# Side-chain substitutions in a nanobody designed against a DjlA-domain protein

This site asks a binder to cover exposed hydrophobic side chains while accommodating the charged groups between them. The target, a co-chaperone DjlA N-terminal domain-containing protein from Cyanophyceae, presents helices and an acidic loop in which greasy residues lie beside carboxylates and arginines. All structures and binding effects described here come from computer modelling, and none has been measured.

Target sequence: MSGIIDTLKSLIKQHQNQVRNRKFVEAVMGSLALLALADGEISFAELIARDYFLDHVQELQIIEPNEAAELFRSYAQIIEADPQTGQDKVAEAVSHFCGDEVLGSLLLRICQAIAQSDTQYSHQEQAVIAKLAEILGLEI

Starting nanobody (VHH): QVQLVETGGGLVQPGGSLRLSCTASGFSSNPVYMTWYRQAPGKQRELVAVIKGRSGKTNYTDSVRGRFTISRDNTKNMVYLQMNSLKPEDTAVYYCNVDSLYSWGQGTQVTVSS

Modelled complex:
Amino acid sequence: MSGIIDTLKSLIKQHQNQVRNRKFVEAVMGSLALLALADGEISFAELIARDYFLDHVQELQIIEPNEAAELFRSYAQIIEADPQTGQDKVAEAVSHFCGDEVLGSLLLRICQAIAQSDTQYSHQEQAVIAKLAEILGLEI
Amino acid sequence: QVQLVETGGGLVQPGGSLRLSCTASGFSSNPVYMTWYRQAPGKQRELVAVIKGRSGKTNYTDSVRGRFTISRDNTKNMVYLQMNSLKPEDTAVYYCNVDSLYSWGQGTQVTVSS
């Protein structure tokens, strides 16, 4: 949805210096992999929002776009092979930002914007968002 | 390097059928999503169909639902688009993608002419 895409663009531009962190992009890609594998439904709106985020990362020259897609795929592979190991690896990446109110909140807001991009914000996706907030020490 | 090669396009009459193929190579990990997009002259590239890797779940844009079928060969990283009941509005260059890669293949032209 265009409103959600505008929100993502605003968030990234407002925090350009903060989102130049490679570990932040890794945490976002791991979190998006958990969301993508949380349920069986495929939302075009979610895919469009993720494509926009990846393109926007290149526009800001934070990380190469195919590298971000490769990070996403790598986390997804681990999650599919062994969900507990995958969850632990994503949690490790995300936990780096626990106590960082700026980057931790930004990570959560990006994930929420992408997950809520359609009308089918699933229970499984909500559980992923709740877990991310817990790791970050944030209330939703 | 990741390579995307689309084949199977052509000229077809309205009501006809085509089967597109996409070979995706150069991956170290299996794709999560495999997608088809299309771009008509003067328009932006649009998402047409998606298939989720392991589950095989699919989704389609409304204008092709019931007419197009996306499928994949899990062992070969190949994805297909079976297009039935083709209409002039389906005329476009069709592209595949994998996991929202920034890189694109050359695409395959589908032309449905009256």

Numbering is sequential along each chain and follows no antibody scheme. Initially, the binder's CDR1 lies against target Phe72 and Arg73, CDR2 meets the target's Asp39–Ile42 loop and Phe44, and CDR3 reaches target Asp51, Asp55 and Asn66. Each mutant is made from, and compared with, the best design so far, called the working design.

## K52L and S100G

The K52L/S100G mutant is predicted to bind worse and is dropped. Binder Lys52 in CDR2 hydrogen-bonds to the backbone of target Ala36 and Asp39, and Ser100 in CDR3 to target Arg50 and Asp51. Neither replacement has a side chain capable of such bonds, a plausible cost, although the mutant cannot be placed reliably on the target.

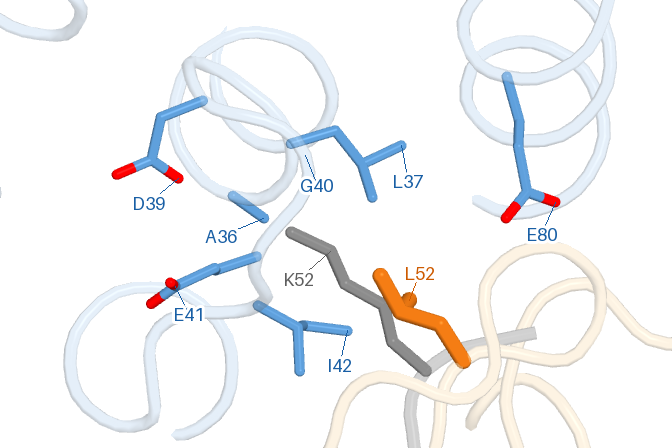
K52L beside target Ala36, Asp39 and Ile42, with the old side chain gray, the new one orange and target residues blue. In every panel, a dashed line is a polar contact in that particular model; some don't hold up in repeat predictions, and the text doesn't count them.

## K52F and R54S

Predicted binding is far weaker with K52F and R54S, so the starting design stays. These CDR2 substitutions remove both the amine that bonds to the target backbone and the arginine resting on target Glu80. No dependable bound structure emerges, and the loss cannot be assigned to either alone.

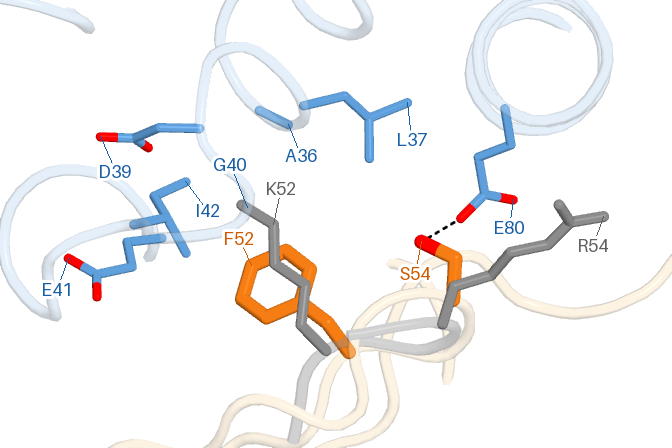
K52F and R54S near target Ala36, Asp39, Ile42 and Glu80.

## N30P and Y102R

Together, N30P and Y102R are predicted to improve binding, and both enter the working design. In CDR3, Tyr102 lies against target Asp55 and Gln58. Arg102 instead forms salt bridges with target Asp51 and Asp55 while contacting Leu54 and Pro65 beside them. Matching this acidic helix with a positive charge is a likely explanation, since binder residue 30 only grazes target Arg73 and Gln77 in either form. Proline could also contribute by stiffening CDR1.

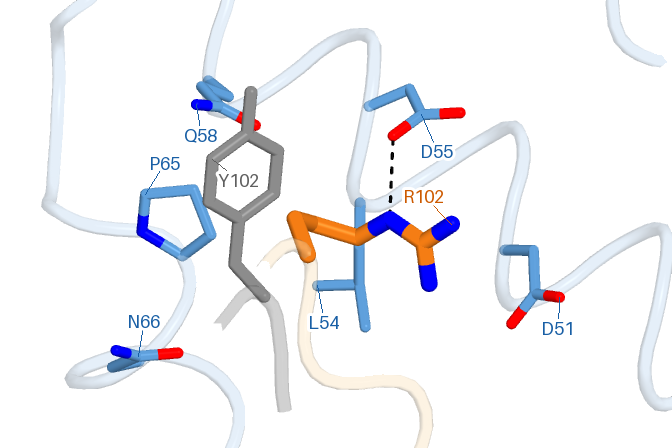
Y102R among target Asp51, Leu54, Asp55, Gln58 and Pro65.

## S29L and S103H

The mutant carrying S29L and S103H scores below the working design and is set aside. Ser29 in CDR1 hydrogen-bonds to target Gln77 and, through its backbone, to target Glu70. Leucine trades these bonds for packing along target Arg73, Ser74 and Gln77, perhaps a poor exchange on so polar a surface. Binder residue 103 remains at the edge of target Asn66.

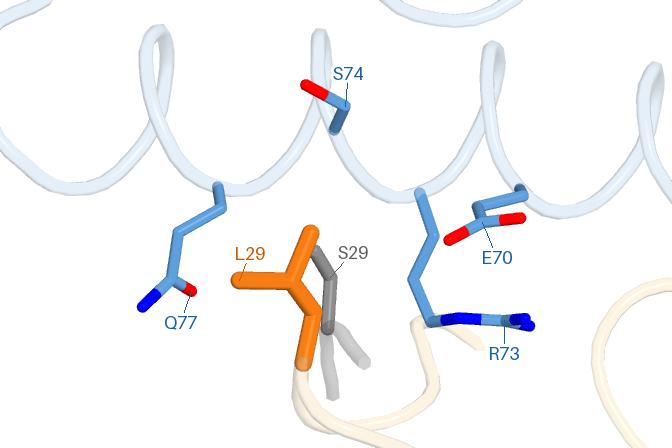
S29L alongside target Glu70, Arg73, Ser74 and Gln77.

## F27K, V32D and V50L

Combining F27K, V32D and V50L is predicted to impair binding severely, and none is kept. Binder Phe27 contacts target Arg73, binder Val32 meets target Phe72, and binder Val50 sits on target Ile42, Phe44 and Leu47. The mutant's placement is uncertain, but repulsion between positive charges, a buried carboxylate and crowding by leucine are all possible causes.

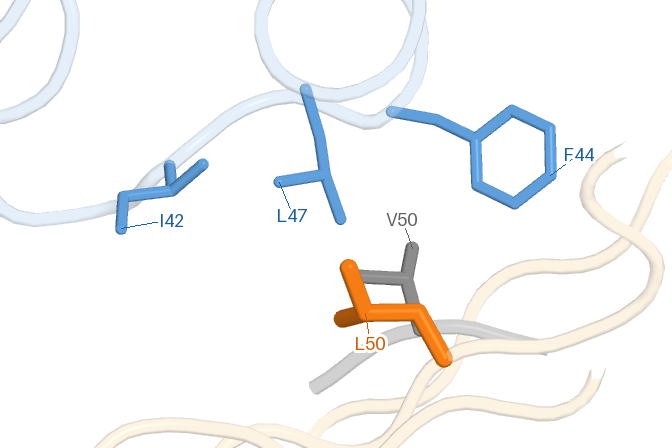
V50L facing target Ile42, Phe44 and Leu47.

## F27L and S29V

The pair F27L and S29V is predicted to be harmless but offers no gain, and is not adopted. In CDR1, Leu27 largely withdraws from target Arg73, while Val29 packs against target Arg73 and Gln77 and bonds to the former through its backbone. In CDR3, Leu101 gains packing as Arg102 loses some, so the changes may cancel.

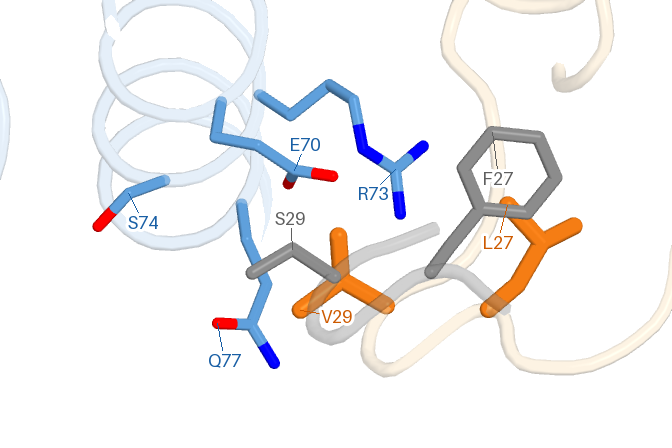
S29V and F27L around target Glu70, Arg73 and Gln77.

## P30N and S100T

With P30N and S100T, predicted binding is about the same, and the working design stands. Binder Thr100 lacks the serine's hydrogen bond to target Asp51, while binder Val32 gains contact with target Leu37. Restoring the binder's peripheral Asn30 has no evident cost here, which suggests that Arg102 matters more than Pro30.

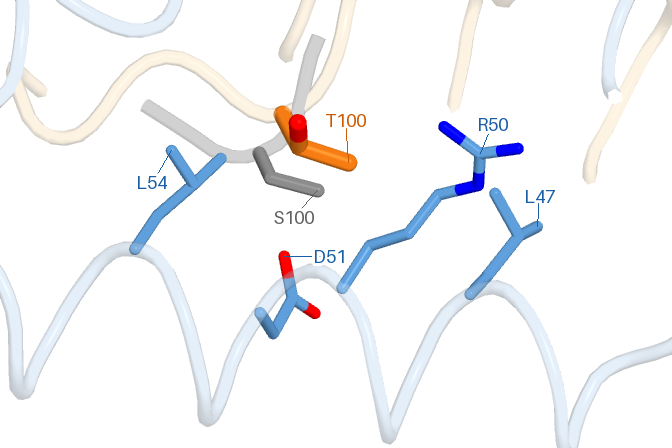
S100T near target Leu47, Arg50, Asp51 and Leu54.

## P30G, Y33R and S100L

The P30G/Y33R/S100L mutant scores far below the working design and is discarded. Tyr33 in CDR1 covers target Ala36, Leu47 and Phe72, and Ser100 in CDR3 bonds to target Asp51. Arginine may bring an unwelcome positive charge near target Arg50, leucine may crowd that aspartate, and glycine may loosen CDR1. Without a trustworthy model of the complex, these remain conjectures.

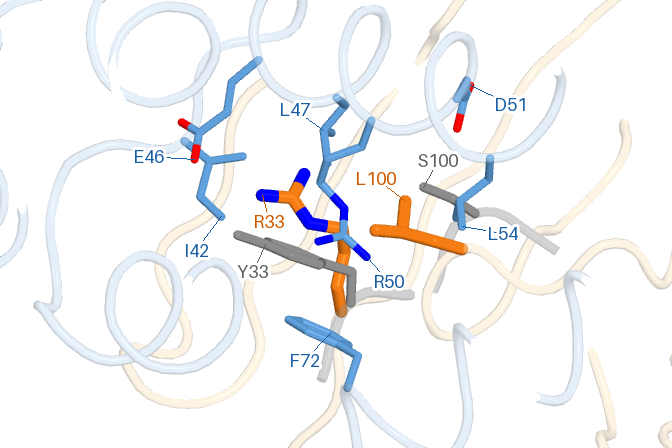
Y33R and S100L laid onto the earlier design's pose, near target Leu47, Arg50, Asp51 and Phe72.

## S28T and Y33D

S28T with Y33D leaves predicted binding essentially unchanged, and the mutant is not carried forward. Binder Asp33 gives up the tyrosine's hydrophobic contacts but forms a salt bridge with target Arg50, which may compensate. Binder residue 28 moves from contact with target Glu70 to a marginal approach to target Arg73.

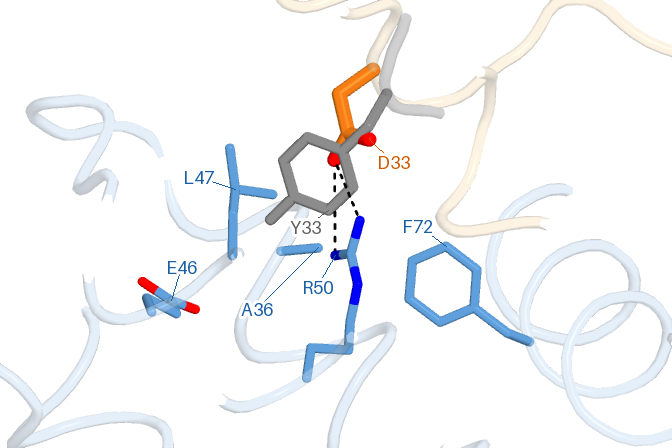
Y33D among target Ala36, Leu47, Arg50 and Phe72.

## S28T, R54S and L101I

The combination of S28T, R54S and L101I is predicted to be helpful and becomes the working design. Thr28 in CDR1 turns simple contact with target Glu70 into a hydrogen bond. Ser54 in CDR2 bonds to target Glu80, which the arginine only skims in the preceding design. Ile101 in CDR3 rests on target Asn66, as leucine does. Short hydroxyl side chains appear to suit these carboxylates, although no single substitution can be credited.

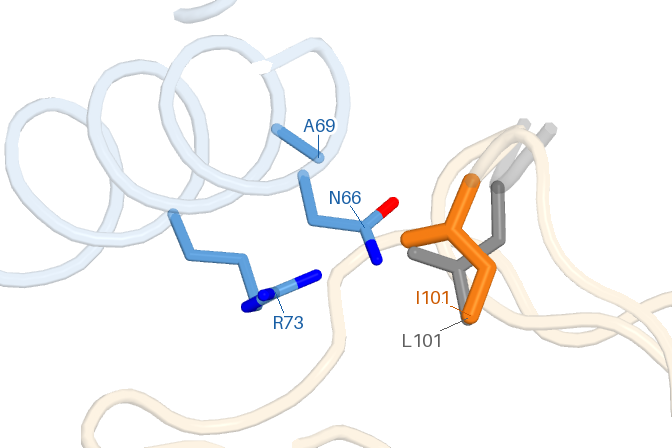
L101I beside target Asn66, Ala69 and Arg73.

## T28N and V50M

Predicted binding is weaker after T28N and V50M, and neither is retained. Binder Asn28 still touches target Glu70 but loses the hydrogen bond. Binder Met50 reaches the same target residues as valine, Ile42, Phe44 and Leu47, so its length and flexibility bring no new partner. Binder Arg102 also loses packing against target Asp51 and Leu54, which may add to the cost.

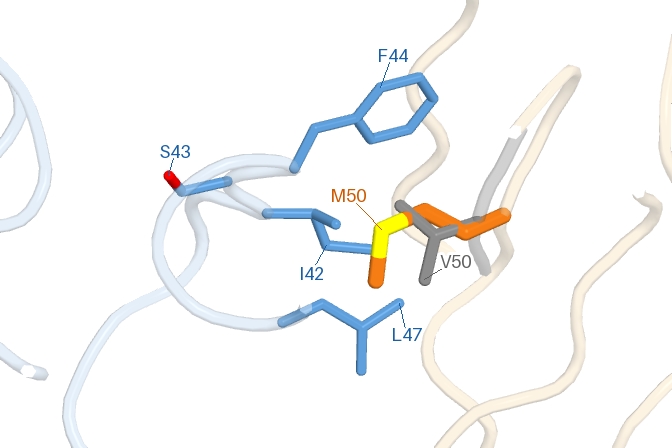
V50M against target Ile42, Phe44 and Leu47.

## K52F and I101F

The K52F/I101F mutant is predicted to bind better and replaces the working design. Binder Phe52 gives up the lysine's bond to the backbone of target Ala36 and spreads across target Ala36, Leu37, Gly40, Glu41 and Ile42. Binder Phe101 extends from target Asn66 to Ala69, Glu70 and Arg73, and binder Ser55 gains a bond to the backbone of target Gly40.

Broader packing by the two rings plausibly outweighs the lost polar contact. Phe52 and Ser54 together score very poorly in the starting design, so their value seems to depend on the rest of the binder.

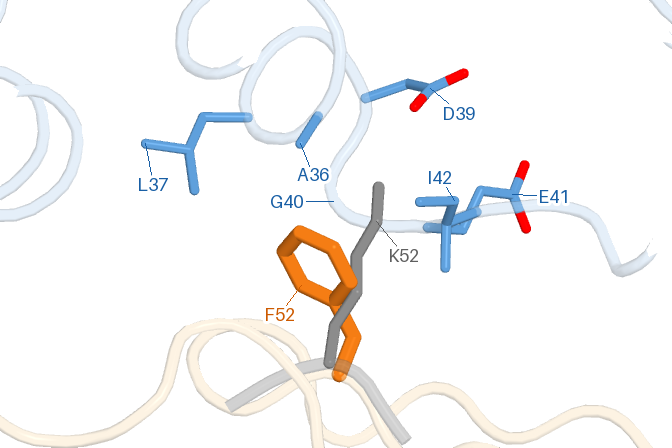
K52F beside target Ala36, Leu37 and the Asp39–Ile42 loop.

## F27L and G53V

Adding F27L and G53V gives a mutant that scores above the working design, and both are kept. Leu27 in CDR1 retains little of the phenylalanine's contact with target Arg73, and residue 53 in CDR2 has no persistent target partner as either glycine or valine. The contacts do not explain this gain.

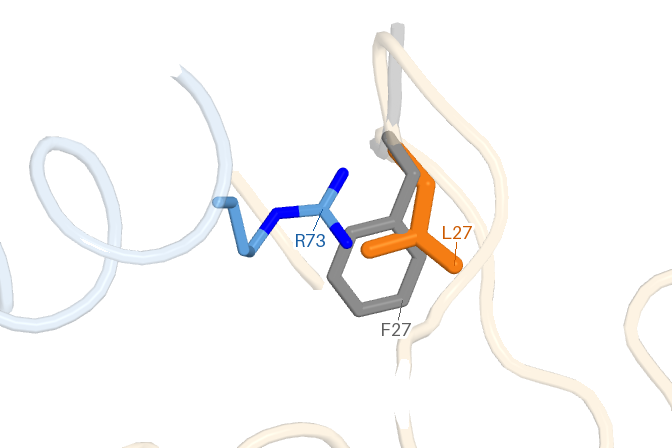
F27L next to target Arg73.

## S55L and N59W

S55L and N59W are together predicted to be very harmful and are rejected. In CDR2, Ser55 bonds to the backbone of target Gly40, and Asn59 lies against target Phe44. Leucine removes the hydroxyl, and both replacements may be too bulky for these spaces, though the mutant yields no reliable binding geometry to inspect.

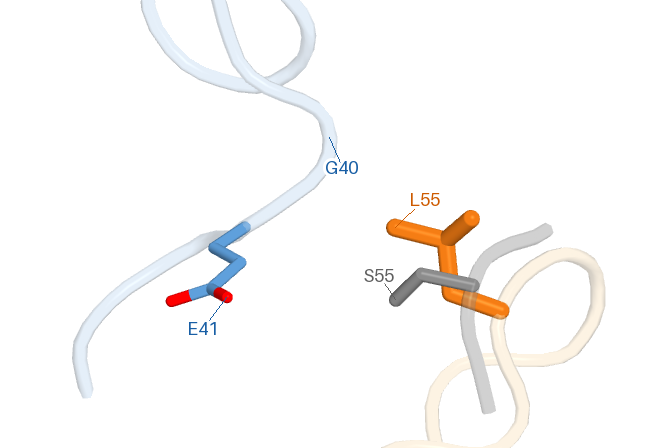
S55L at target Gly40 and Glu41.

## F52M, S100T and F101Y

The mutant with F52M, S100T and F101Y is predicted to bind worse, leaving the working design in place. Binder Met52 keeps contact with the target loop but loses target Ala36 and Leu37. Binder Thr100 settles against target Arg50, Asp51 and Leu54, and binder Tyr101 adds a hydrogen bond to target Glu70. One reading is that these additions fail to repay the lost aromatic packing in CDR2.

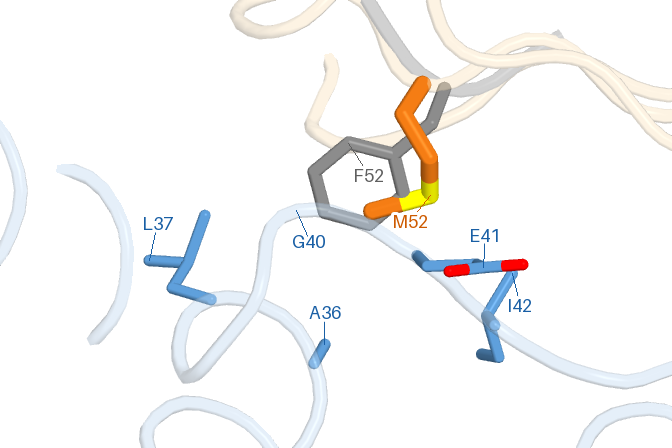
F52M with target Ala36, Leu37, Gly40, Glu41 and Ile42.

## F52L and S100R

F52L with S100R is predicted to impair binding greatly, and neither is adopted. Of the ring's target partners, binder Leu52 keeps only Ile42, and binder Lys57 loses its salt bridge to target Glu41. Binder Arg100 pairs with target Asp51 and Asp55, but binder Arg102 already serves those acids. The extra charge may therefore add little while CDR2 loses its hold on the loop.

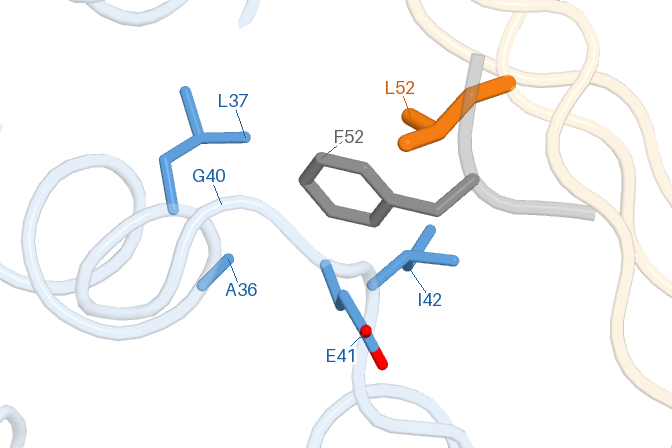
F52L facing target Ala36, Leu37, Glu41 and Ile42.

## F52L and R102Y

Predicted binding is much weaker with F52L and R102Y, and the working design is retained. Binder Leu52 reaches only target Gly40 and Ile42. Binder Tyr102 preserves the backbone bond to target Asn66 but lies against target Gln58 and Pro65, forfeiting the salt bridges to the acidic helix. Both losses probably contribute.

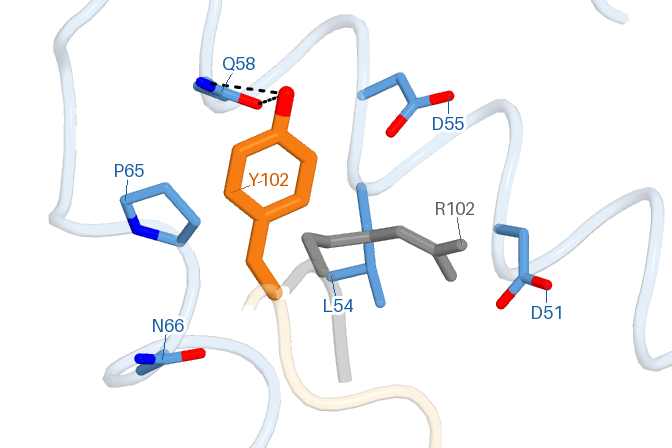
R102Y among target Asp51, Asp55, Gln58, Pro65 and Asn66.

## The resulting design

The best design carries F27L, S28T, N30P, K52F, G53V, R54S, L101F and Y102R. It is predicted to bind far better than the starting nanobody, and its interface is modelled with confidence.

Final sequence: QVQLVETGGGLVQPGGSLRLSCTASGLTSPPVYMTWYRQAPGKQRELVAVIFVSSGKTNYTDSVRGRFTISRDNTKNMVYLQMNSLKPEDTAVYYCNVDSFRSWGQGTQVTVSS

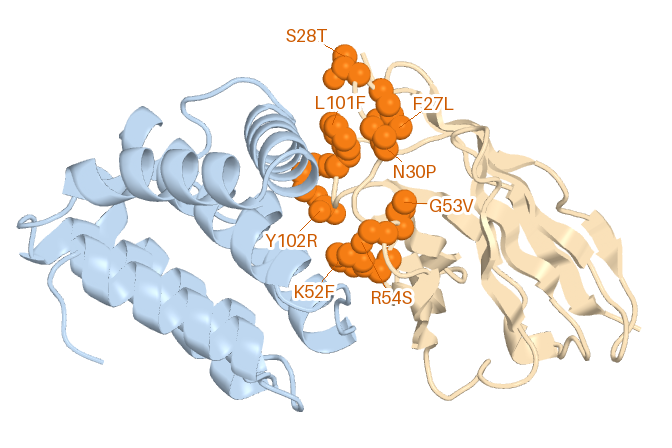
The whole final complex, with the target pale blue, the binder pale orange and side chains that differ from the start as orange spheres.

## What this target asks of a binder

The predictions favor broad packing bordered by complementary charges. In this background, they favor phenylalanine at binder position 52, spanning target Ala36, Leu37 and the adjoining loop, together with another at 101, reaching from target Asn66 to Arg73. Binder Val32, Tyr33, Val50 and framework Leu47 cover the hydrophobic surface formed by target Ile42, Phe44, Leu47 and Phe72. Aspartate is also tolerated at binder position 33, where it pairs with target Arg50.

The favored charges are binder Arg102 opposite target Asp51 and Asp55, binder Asp99 opposite target Arg73, and binder Lys57 opposite target Glu41. Small polar side chains appear to suit binder positions 28, 55, 59 and 100, while 29 accepts serine or valine.

The predictions disfavor mutants with leucine or methionine at binder position 52, larger residues at 50, 55 or 59, long side chains at 100, an acid at 32 or arginine at 33. Because every mutant combines substitutions, these cautions are inferences. New hydrogen bonds or salt bridges elsewhere are not predicted to rescue the mutants that give up the ring's coverage of the target loop.